A phenylalanine near the end of a helix stands out at this site on the target, a LysR family transcriptional regulator substrate-binding protein from Treponema. Its ring offers a hydrophobic foothold among charged neighbours, and a 64-residue minibinder is modelled against it. All structures and outcomes here are computed, and none has been confirmed by experiment.

Target sequence: MSFGCGELAAMKILPELIKDFKNFHPAVTYDIFTANADVIKEQMKKGIIDIGILLEPIDIEKFSFVRFEKCEEWVALINADDPLAKKEYITPKDFENKPLILPRRSNVQNEILSWLGEYFDEKKLMFTSSFTTNGALMVQAGLASFITIGNSTPFEYNSPSSKIVSRPLKPKLTANSVIAWKKGQPLSPAVRKFIEMFRFSKFNSQENV

Starting binder: GKELTFKEFKELVREYSAEFVEEFYKVVDPDSMGKNMEELYEVYLKNIDEINKIFEKILKRKKQ

Here is the predicted structure of the unmutated complex.
Amino acid sequence: MSFGCGELAAMKILPELIKDFKNFHPAVTYDIFTANADVIKEQMKKGIIDIGILLEPIDIEKFSFVRFEKCEEWVALINADDPLAKKEYITPKDFENKPLILPRRSNVQNEILSWLGEYFDEKKLMFTSSFTTNGALMVQAGLASFITIGNSTPFEYNSPSSKIVSRPLKPKLTANSVIAWKKGQPLSPAVRKFIEMFRFSKFNSQENV
Amino acid sequence: GKELTFKEFKELVREYSAEFVEEFYKVVDPDSMGKNMEELYEVYLKNIDEINKIFEKILKRKKQ
């Protein structure tokens, strides 16, 4: 059974789902393919990946999906020695004249640029990064601050030994995440049961069809 | 059997979704499960005795 995902907080739920599923399907093996959403969607269309864990919006003509209950939240990763690390919240104005790391994917980047508004300076975009993990090394070295998905890696931030703090954004910037699969393709029995287990679990959003 | 309310049914299924899906496949047509909790509850109302036995089995296992 194959999963495709970038670095999302929703991936921290997948181990809990697999623990439950494994009790009834001990012979199933798993493949976790980490890539950007465009690569994952192409692999899903080709039938190489069974299940994508993705941000909305989703092409409803190509994919069926079920929403996670919890939203993804954007945060600022900041070097612990940066004066901004002392703030409880980070605003667009706080990034004025500050070196930045942004996500590489243009759709995601555009959302963050809209949030920054007039305080974005293209000359201060020092890095783009496909994933939080490698971009966070640049934050740790004190080279830039990174606007990225919070709680999306196993890194521990905000500890006394950490060089990185994670700070919420104000105003809050969020996105919905989904488990998605290709429409109109027969599902293997194991994949179908996994999707149904998630659909009716506490991890699914109960708000919408 | 006693008819569960929608709220009671939803709470049980959400708590035991893996076990419920596994047992549902043995008792009812998997294609009837639906796309949301409301549709699943409609299936429950047509199969109260059979699905109540699923919950009894799940709860008995958890008491071991």
């Amino acid at each position: 059974m194959s999963f495709g995902c970038g670095e999302l907080a929703a991936m921290k739920i997948l181990p809990e789902l697999i623990k439950d599923f494994k009790n009834f399907h001990p012979a199933v093996t798993y493949d976790i393919f980490t890539a950007n959403a465009d690569v994952i969607k192409e692999q899903m269309k080709k039938g190489i990946i069974d299940i994508g864990i993705l941000l909305e919006p989703i092409d409803i003509e190509k994919f069926s999906f079920v929403r996670f209950e919890k939203c993804e939240e954007w945060v600022a990763l900041i070097n612990a020695d940066d004066p901004l690390a002392k703030k409880e919240y980070i605003t667009p104005k706080d990034f004025e004249n500050k070196p930045l790391i942004l996500p590489r994917r243009s759709n995601v980047q555009n959302e963050i640029l809209s949030w920054l508004g007039e305080y974005f300076d293209e000359k201060k975009l020092m890095f783009t990064s496909s994933f939080t993990t490698n971009g966070a090394l640049m934050v740790q070295a004190g080279l830039a601050s990174f606007i990225t998905i919070g709680n999306s890696t196993p890194f521990e931030y905000n500890s006394p030994s950490s060089k990185i703090v994670s700070r919420p954004l104000k105003p809050k910037l969020t996105a919905n995440s989904v488990i998605a699969w290709k429409k109109g393709q027969p599902l293997s029995p194991a994949v179908r049961k996994f999707i149904e287990m998630f659909r009716f679990s506490k991890f699914n959003s109960q708000e919408n069809v | 059997g006693k008819e569960l309310t929608f709220k009671e049914f939803k709470e049980l299924v959400r708590e035991y979704s893996a076990e419920f899906v596994e047992e549902f496949y043995k008792v009812v047509d998997p294609d009837s499960m639906g796309k949301n909790m409301e549709e699943l509850y409609e299936v429950y109302l047509k199969n109260i005795d059979e699905i109540n036995k699923i919950f009894e089995k799940i709860l008995k296992r958890k008491k071991q």

That phenylalanine is the target's F200, initially surrounded by binder residues V13, S17, M33, M37 and L40. The binder's second helix runs past the target's D20, F24, K193, E196 and M197, and the following loop reaches its R192 and R199. Mutations are always in the binder, and each variant is compared with the reference, the best design so far.

## Positions 14 and 18

What happens when R14M + A18L makes the first two helices more hydrophobic? The variant underperforms badly in silico. M14 still lies against the target's S201, K202 and Q206, but loses arginine's salt bridge to target E69 and hydrogen bond to the K202 backbone. L18 adds the target's F21 and F24 to alanine's partners, D20 and M197. Lost polar bonds or crowding could be responsible.

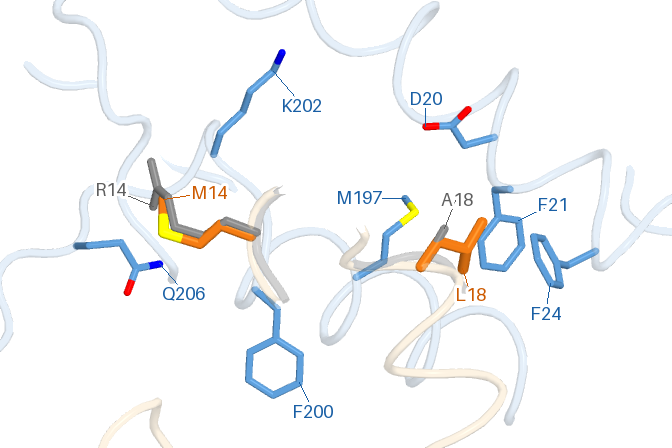
R14M + A18L near the target's F24, M197 and K202, with old side chains gray, new ones orange and target residues blue. Here and below, any dashes link polar atoms that lie close in one sampled model; the discussion ignores those that don't recur across predictions.

## Positions 24 and 26

How does F24Y + K26E, in the second helix, fare? Predicted binding is sharply reduced. Neither position touches the target consistently, before or after. However, binder M33 and M37 leave the target's F200 while binder F20 and V21 move onto it, suggesting an indirect disturbance of the packing.

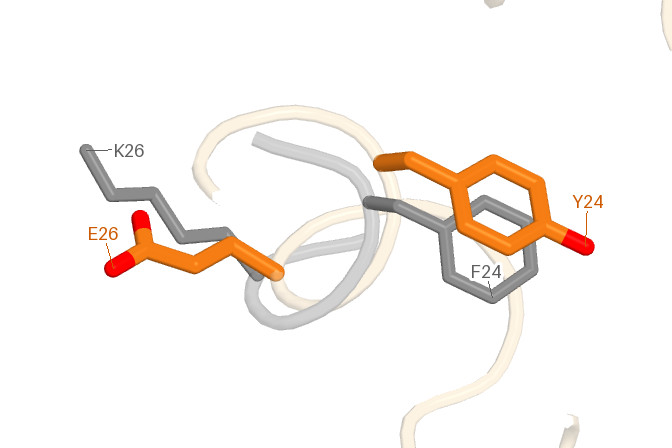
F24Y + K26E, with no target residue close enough to draw.

## Positions 18, 22 and 40

What does A18Y + E22V + L40F do across the second and third helices? It falls far behind in silico, with no reliable placement on the target. Valine cannot reproduce E22's salt bridge to target K193 or hydrogen bond to target H25. The two new rings may also be too bulky where A18 meets target M197 and L40 meets target F200.

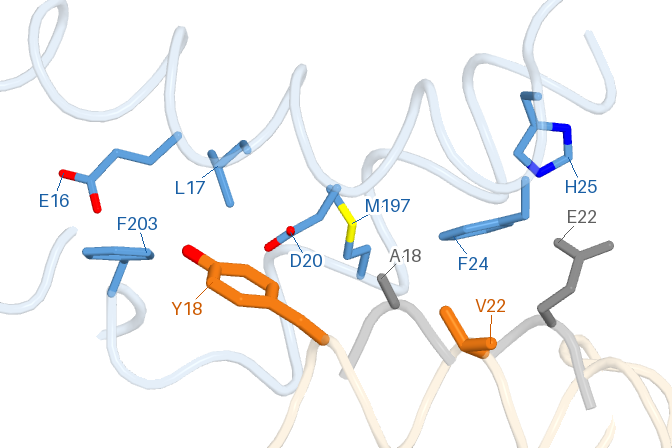
A18Y + E22V near the target's D20, F24, H25 and M197.

## Positions 14, 18 and 25

Does R14W + A18S + Y25I suit the first two helices? Predicted binding drops steeply, and the binder's position becomes uncertain. The mutations remove R14's charge and Y25's capacity to hydrogen-bond with the target's R192 and E196, and put a hydroxyl where A18 meets target M197. Their effects cannot be separated.

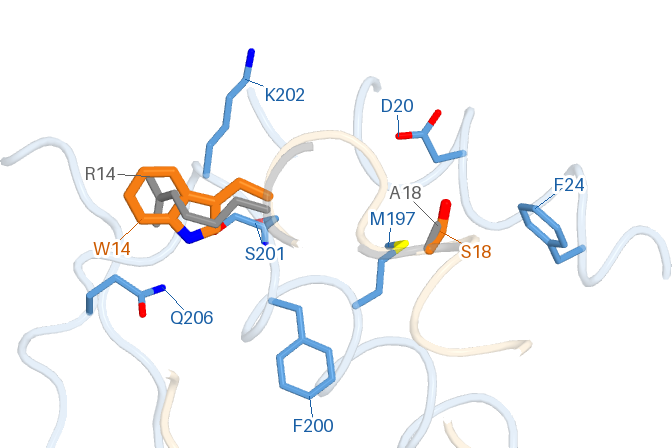
R14W + A18S near the target's D20, M197, K202 and Q206.

## Positions 25 and 35

What comes of Y25W + K35D, in the second helix and the loop after it? This variant outperforms the reference in silico and replaces it. W25 gives up tyrosine's hydrogen bond to target R192 but keeps one to E196, and its broader ring spreads over the target's P189, R192, K193 and E196. D35 retains a backbone hydrogen bond to target R199 and, now oppositely charged, adds a salt bridge. Either could supply the gain.

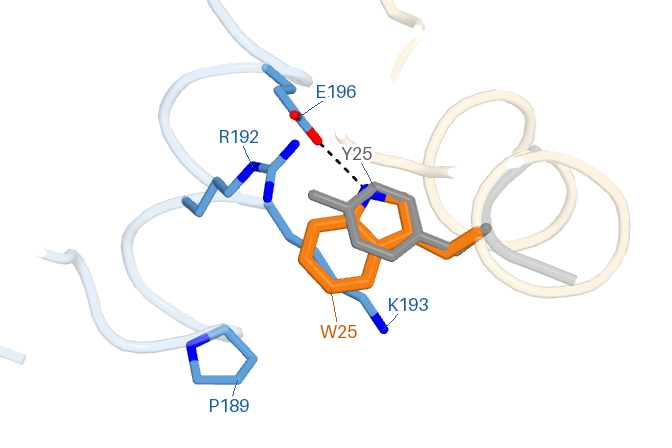
Y25W with the target's P189, R192, K193 and E196.

## Positions 35 and 61

How does the design respond to D35F + R61F, in the loop and fourth helix? Predicted binding is greatly reduced, with no dependable bound arrangement. Binder R61 only grazes the target's F24, whereas D35 pairs with target R199. Losing that charge pair is a plausible cause, although R61F may contribute.

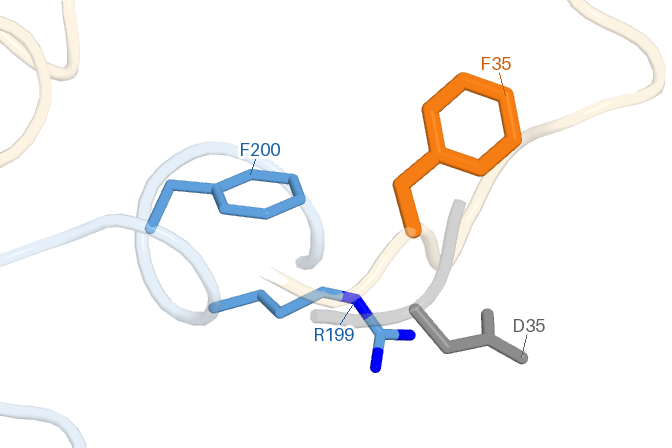
D35F laid onto the earlier design's pose, beside the target's R199 and F200.

## Positions 18 and 34

Is there room for A18Q + G34F in the second helix and loop? The variant underperforms by a wide margin in silico and finds no convincing position. In the reference, A18 nestles against the target's D20, F24 and M197, while G34 skims its R199 and F200. Larger side chains may crowd either spot.

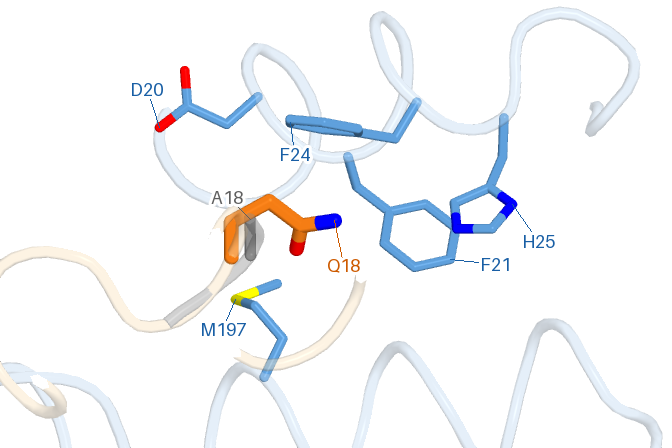
A18Q near the target's D20, F21, F24, H25 and M197.

## Positions 17 and 34

What about S17P + G34A, at the start of the second helix and in the loop? Predicted binding is improved, and this becomes the reference. P17 rests on the target's M197 and S201 without serine's hydrogen bond to the M197 backbone. A34 remains peripheral, and binder R14 loses its salt bridge to target E69. The contacts do not explain the gain, though both substitutions may usefully stiffen the backbone.

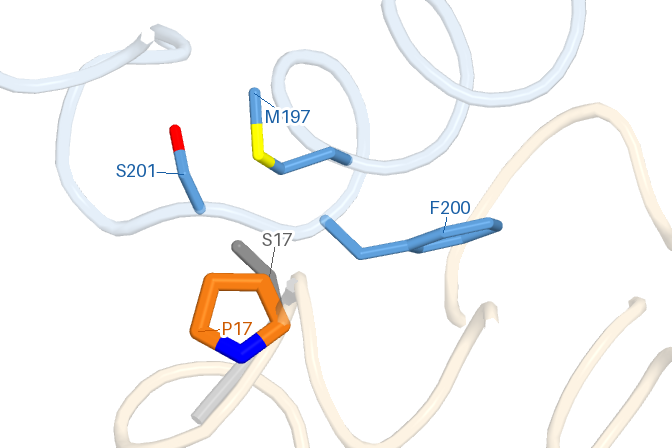
S17P beside the target's M197, F200 and S201.

## Positions 17 and 22

How does P17T + E22I affect the second helix? The variant does much worse in silico, and its placement is unreliable. Threonine replaces the ring lying on target M197, while isoleucine cannot make E22's polar bonds to the target's H25 and K193. With the earlier valine variant, this hints that the glutamate matters, though neither isolates it.

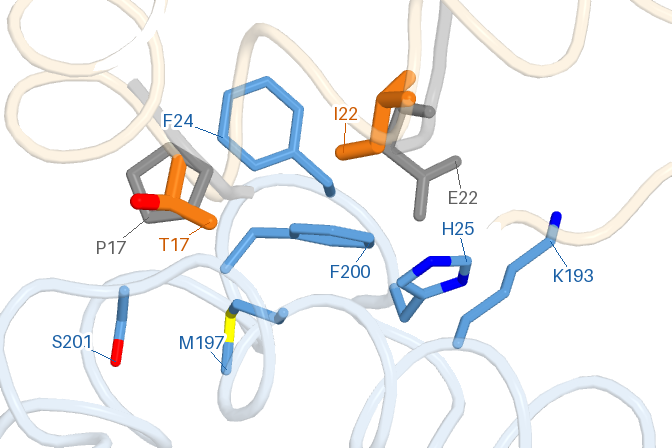
P17T + E22I near the target's F24, H25, K193 and M197.

## Positions 14 and 39

What follows from R14M + E39S, in the first and third helices? Predicted binding falls considerably. R14 only brushes the target in this reference, and M14 settles against its S201 and K202. Position 39 has no lasting contact either way. Binder E22 loses packing against the target's H25 and K193, but the local changes offer no clear explanation.

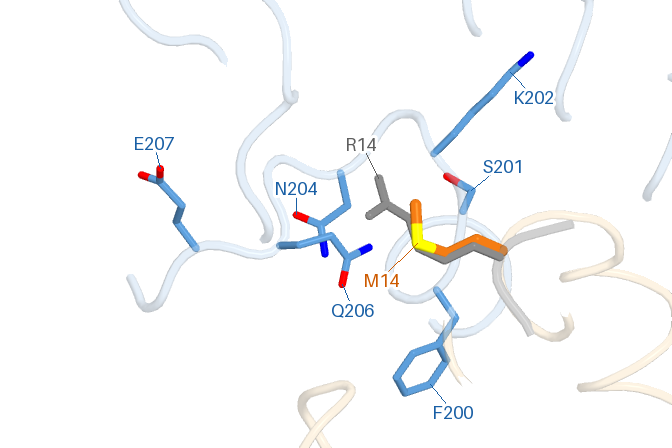
R14M near the target's F200, S201, K202 and Q206.

## Positions 19, 28 and 38

How does E19D + V28F + E38K, spanning the second helix, loop and third helix, compare? It outperforms the reference in silico, and all three mutations carry forward. D19 leans on the target's F24 as glutamate does, F28 stays off the interface, and K38 just reaches target N208. Binder R14 gains packing on target K202. These small shifts leave the source of the improvement unclear.

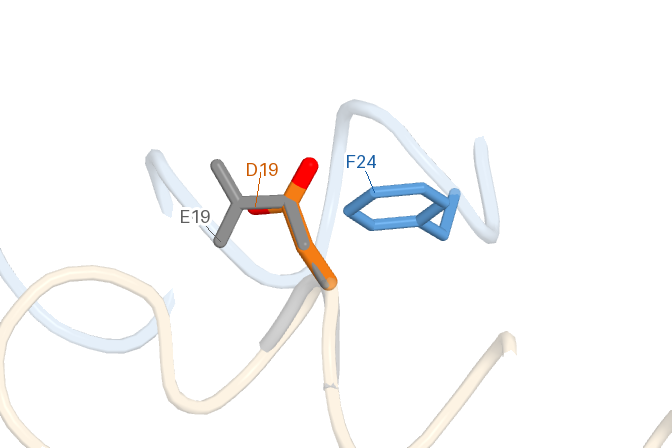
E19D beside the target's F24.

## Positions 13 and 18

What is the effect of V13L + A18H in the first two helices? Predicted binding is heavily reduced. L13 keeps valine's contact with target F200, and H18 additionally reaches target F21. Yet binder R14 loses hold of target K202 and binder P17 leaves target M197, as though the added bulk pushes neighbours away.

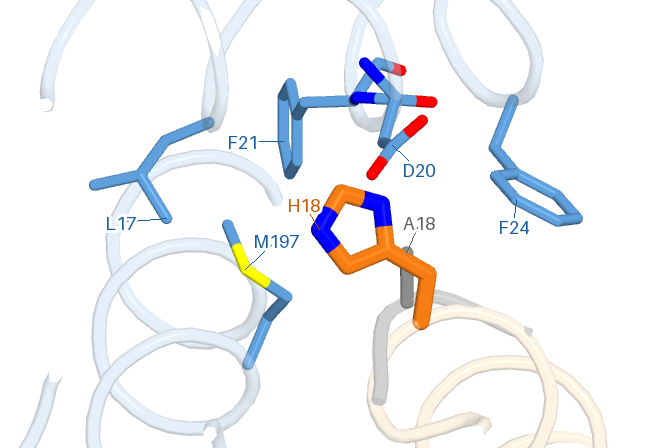
A18H near the target's D20, F21, F24 and M197.

## Positions 14, 25 and 40

Where does R14V + W25N + L40M, touching three helices, leave the design? It ends up far below the reference in silico. V14 lacks arginine's hydrogen bond to the backbone of target K202. N25 bonds to target R192 but abandons P189 and E196, and binder D31 loses its salt bridge to R192. M40 stays on target F200, so the shorter side chains at 14 and 25 are likelier causes.

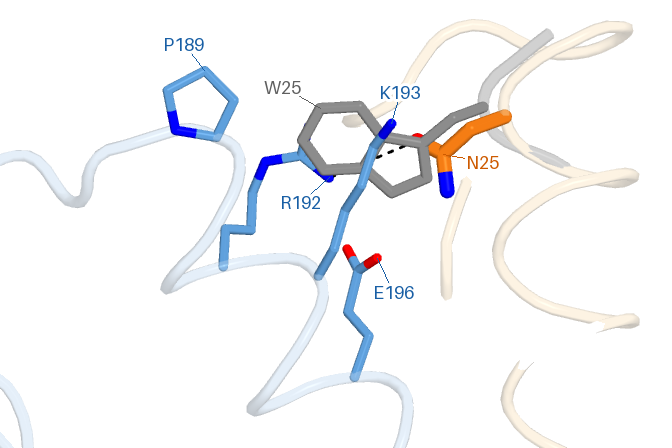
W25N with the target's P189, R192, K193 and E196.

## Positions 13 and 33

What happens with V13L + M33N, in the first helix and loop? Predicted binding weakens greatly, with no trustworthy model of the complex. Both original residues touch target F200, and M33 also lies along target E196. Short, polar asparagine is probably a poor cover for an aromatic ring, but V13L also appears in an earlier losing variant.

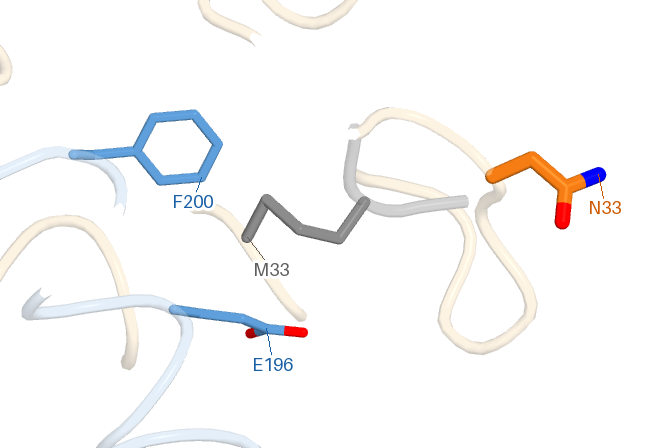
M33N laid onto the earlier design's pose, beside the target's E196 and F200.

## Positions 18 and 38

How does A18K + K38Y perform in the second and third helices? It underperforms severely in silico. K18 gains a salt bridge to target D20, but binder P17 slips off target M197. Y38, like lysine, only skirts target N208. The new charge pair may not repay the cost of fitting a long side chain here.

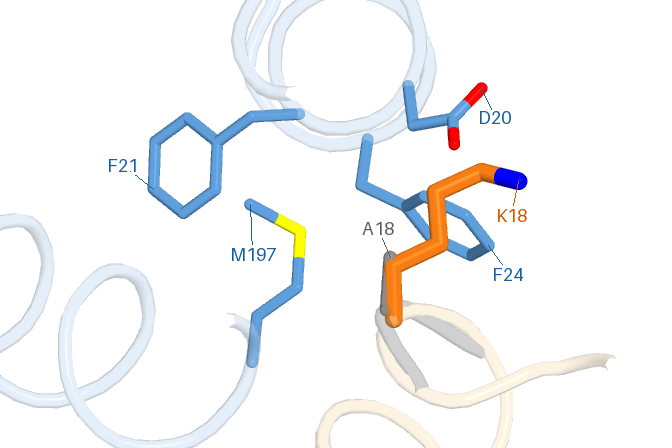
A18K near the target's D20, F21, F24 and M197.

## Positions 18, 25 and 34

What does A18M + W25F + A34E bring to the second helix and loop? Predicted binding is much reduced. M18 extends to target F21, while F25 keeps the target's R192 and K193 but loses P189 and the hydrogen bond to E196. Binder E34 and D35 both sit near target E196, so repulsion between acids may compound the loss.

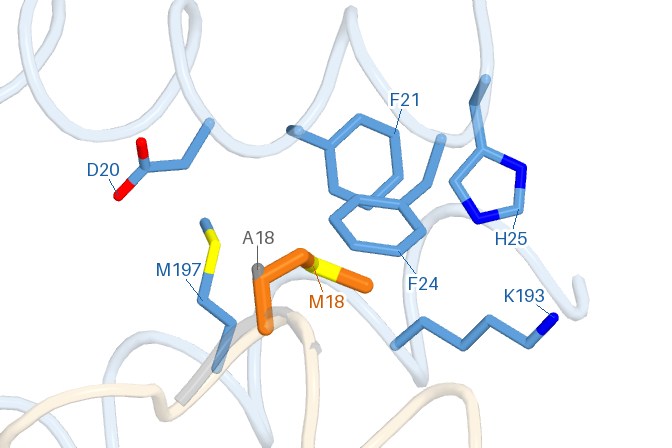
A18M near the target's D20, F21, F24 and M197.

## The resulting design

The best design carries S17P + E19D + Y25W + V28F + G34A + K35D + E38K. It far outperforms the starting binder in silico, and its interface is predicted with confidence.

Final binder: GKELTFKEFKELVREYPADFVEEFWKVFDPDSMADNMKELYEVYLKNIDEINKIFEKILKRKKQ

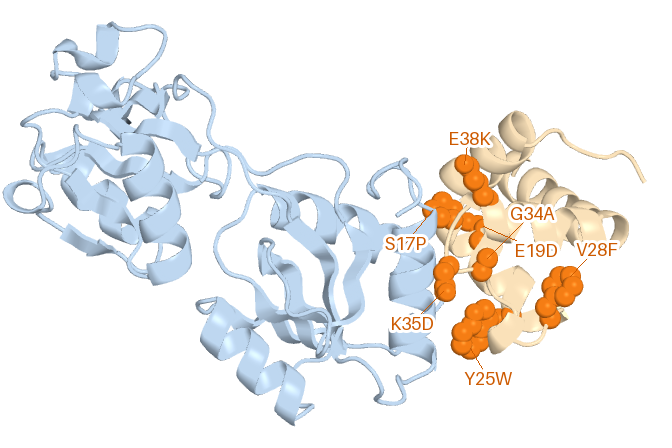
The final complex, with the target pale blue, the binder pale orange and side chains that differ from the start as orange spheres.

## What the target wants

The predictions favor a hydrophobic collar around the target's F200, formed by binder V13, P17, M33, M37 and L40. They also favor alanine at binder position 18, against the target's D20, F24 and M197. Every replacement there belongs to a losing variant, even those that add contacts. Crowding may explain the larger residues and polarity the serine, though other mutations always accompany them.

Around this core, the favored binder has a broad ring able to donate a hydrogen bond at position 25, with tryptophan covering the target's P189, R192, K193 and E196. Acidic side chains at binder positions 22, 31 and 35 meet the target's K193, R192 and R199 respectively, and binder R14 reaches the backbone of target K202.

The predictions argue against making binder positions 14, 22 or 35 hydrophobic, adding bulk at 13 or 18, shrinking W25, making M33 polar, or placing another acid near target E196. Since every variant combines mutations, each of these preferences remains an inference.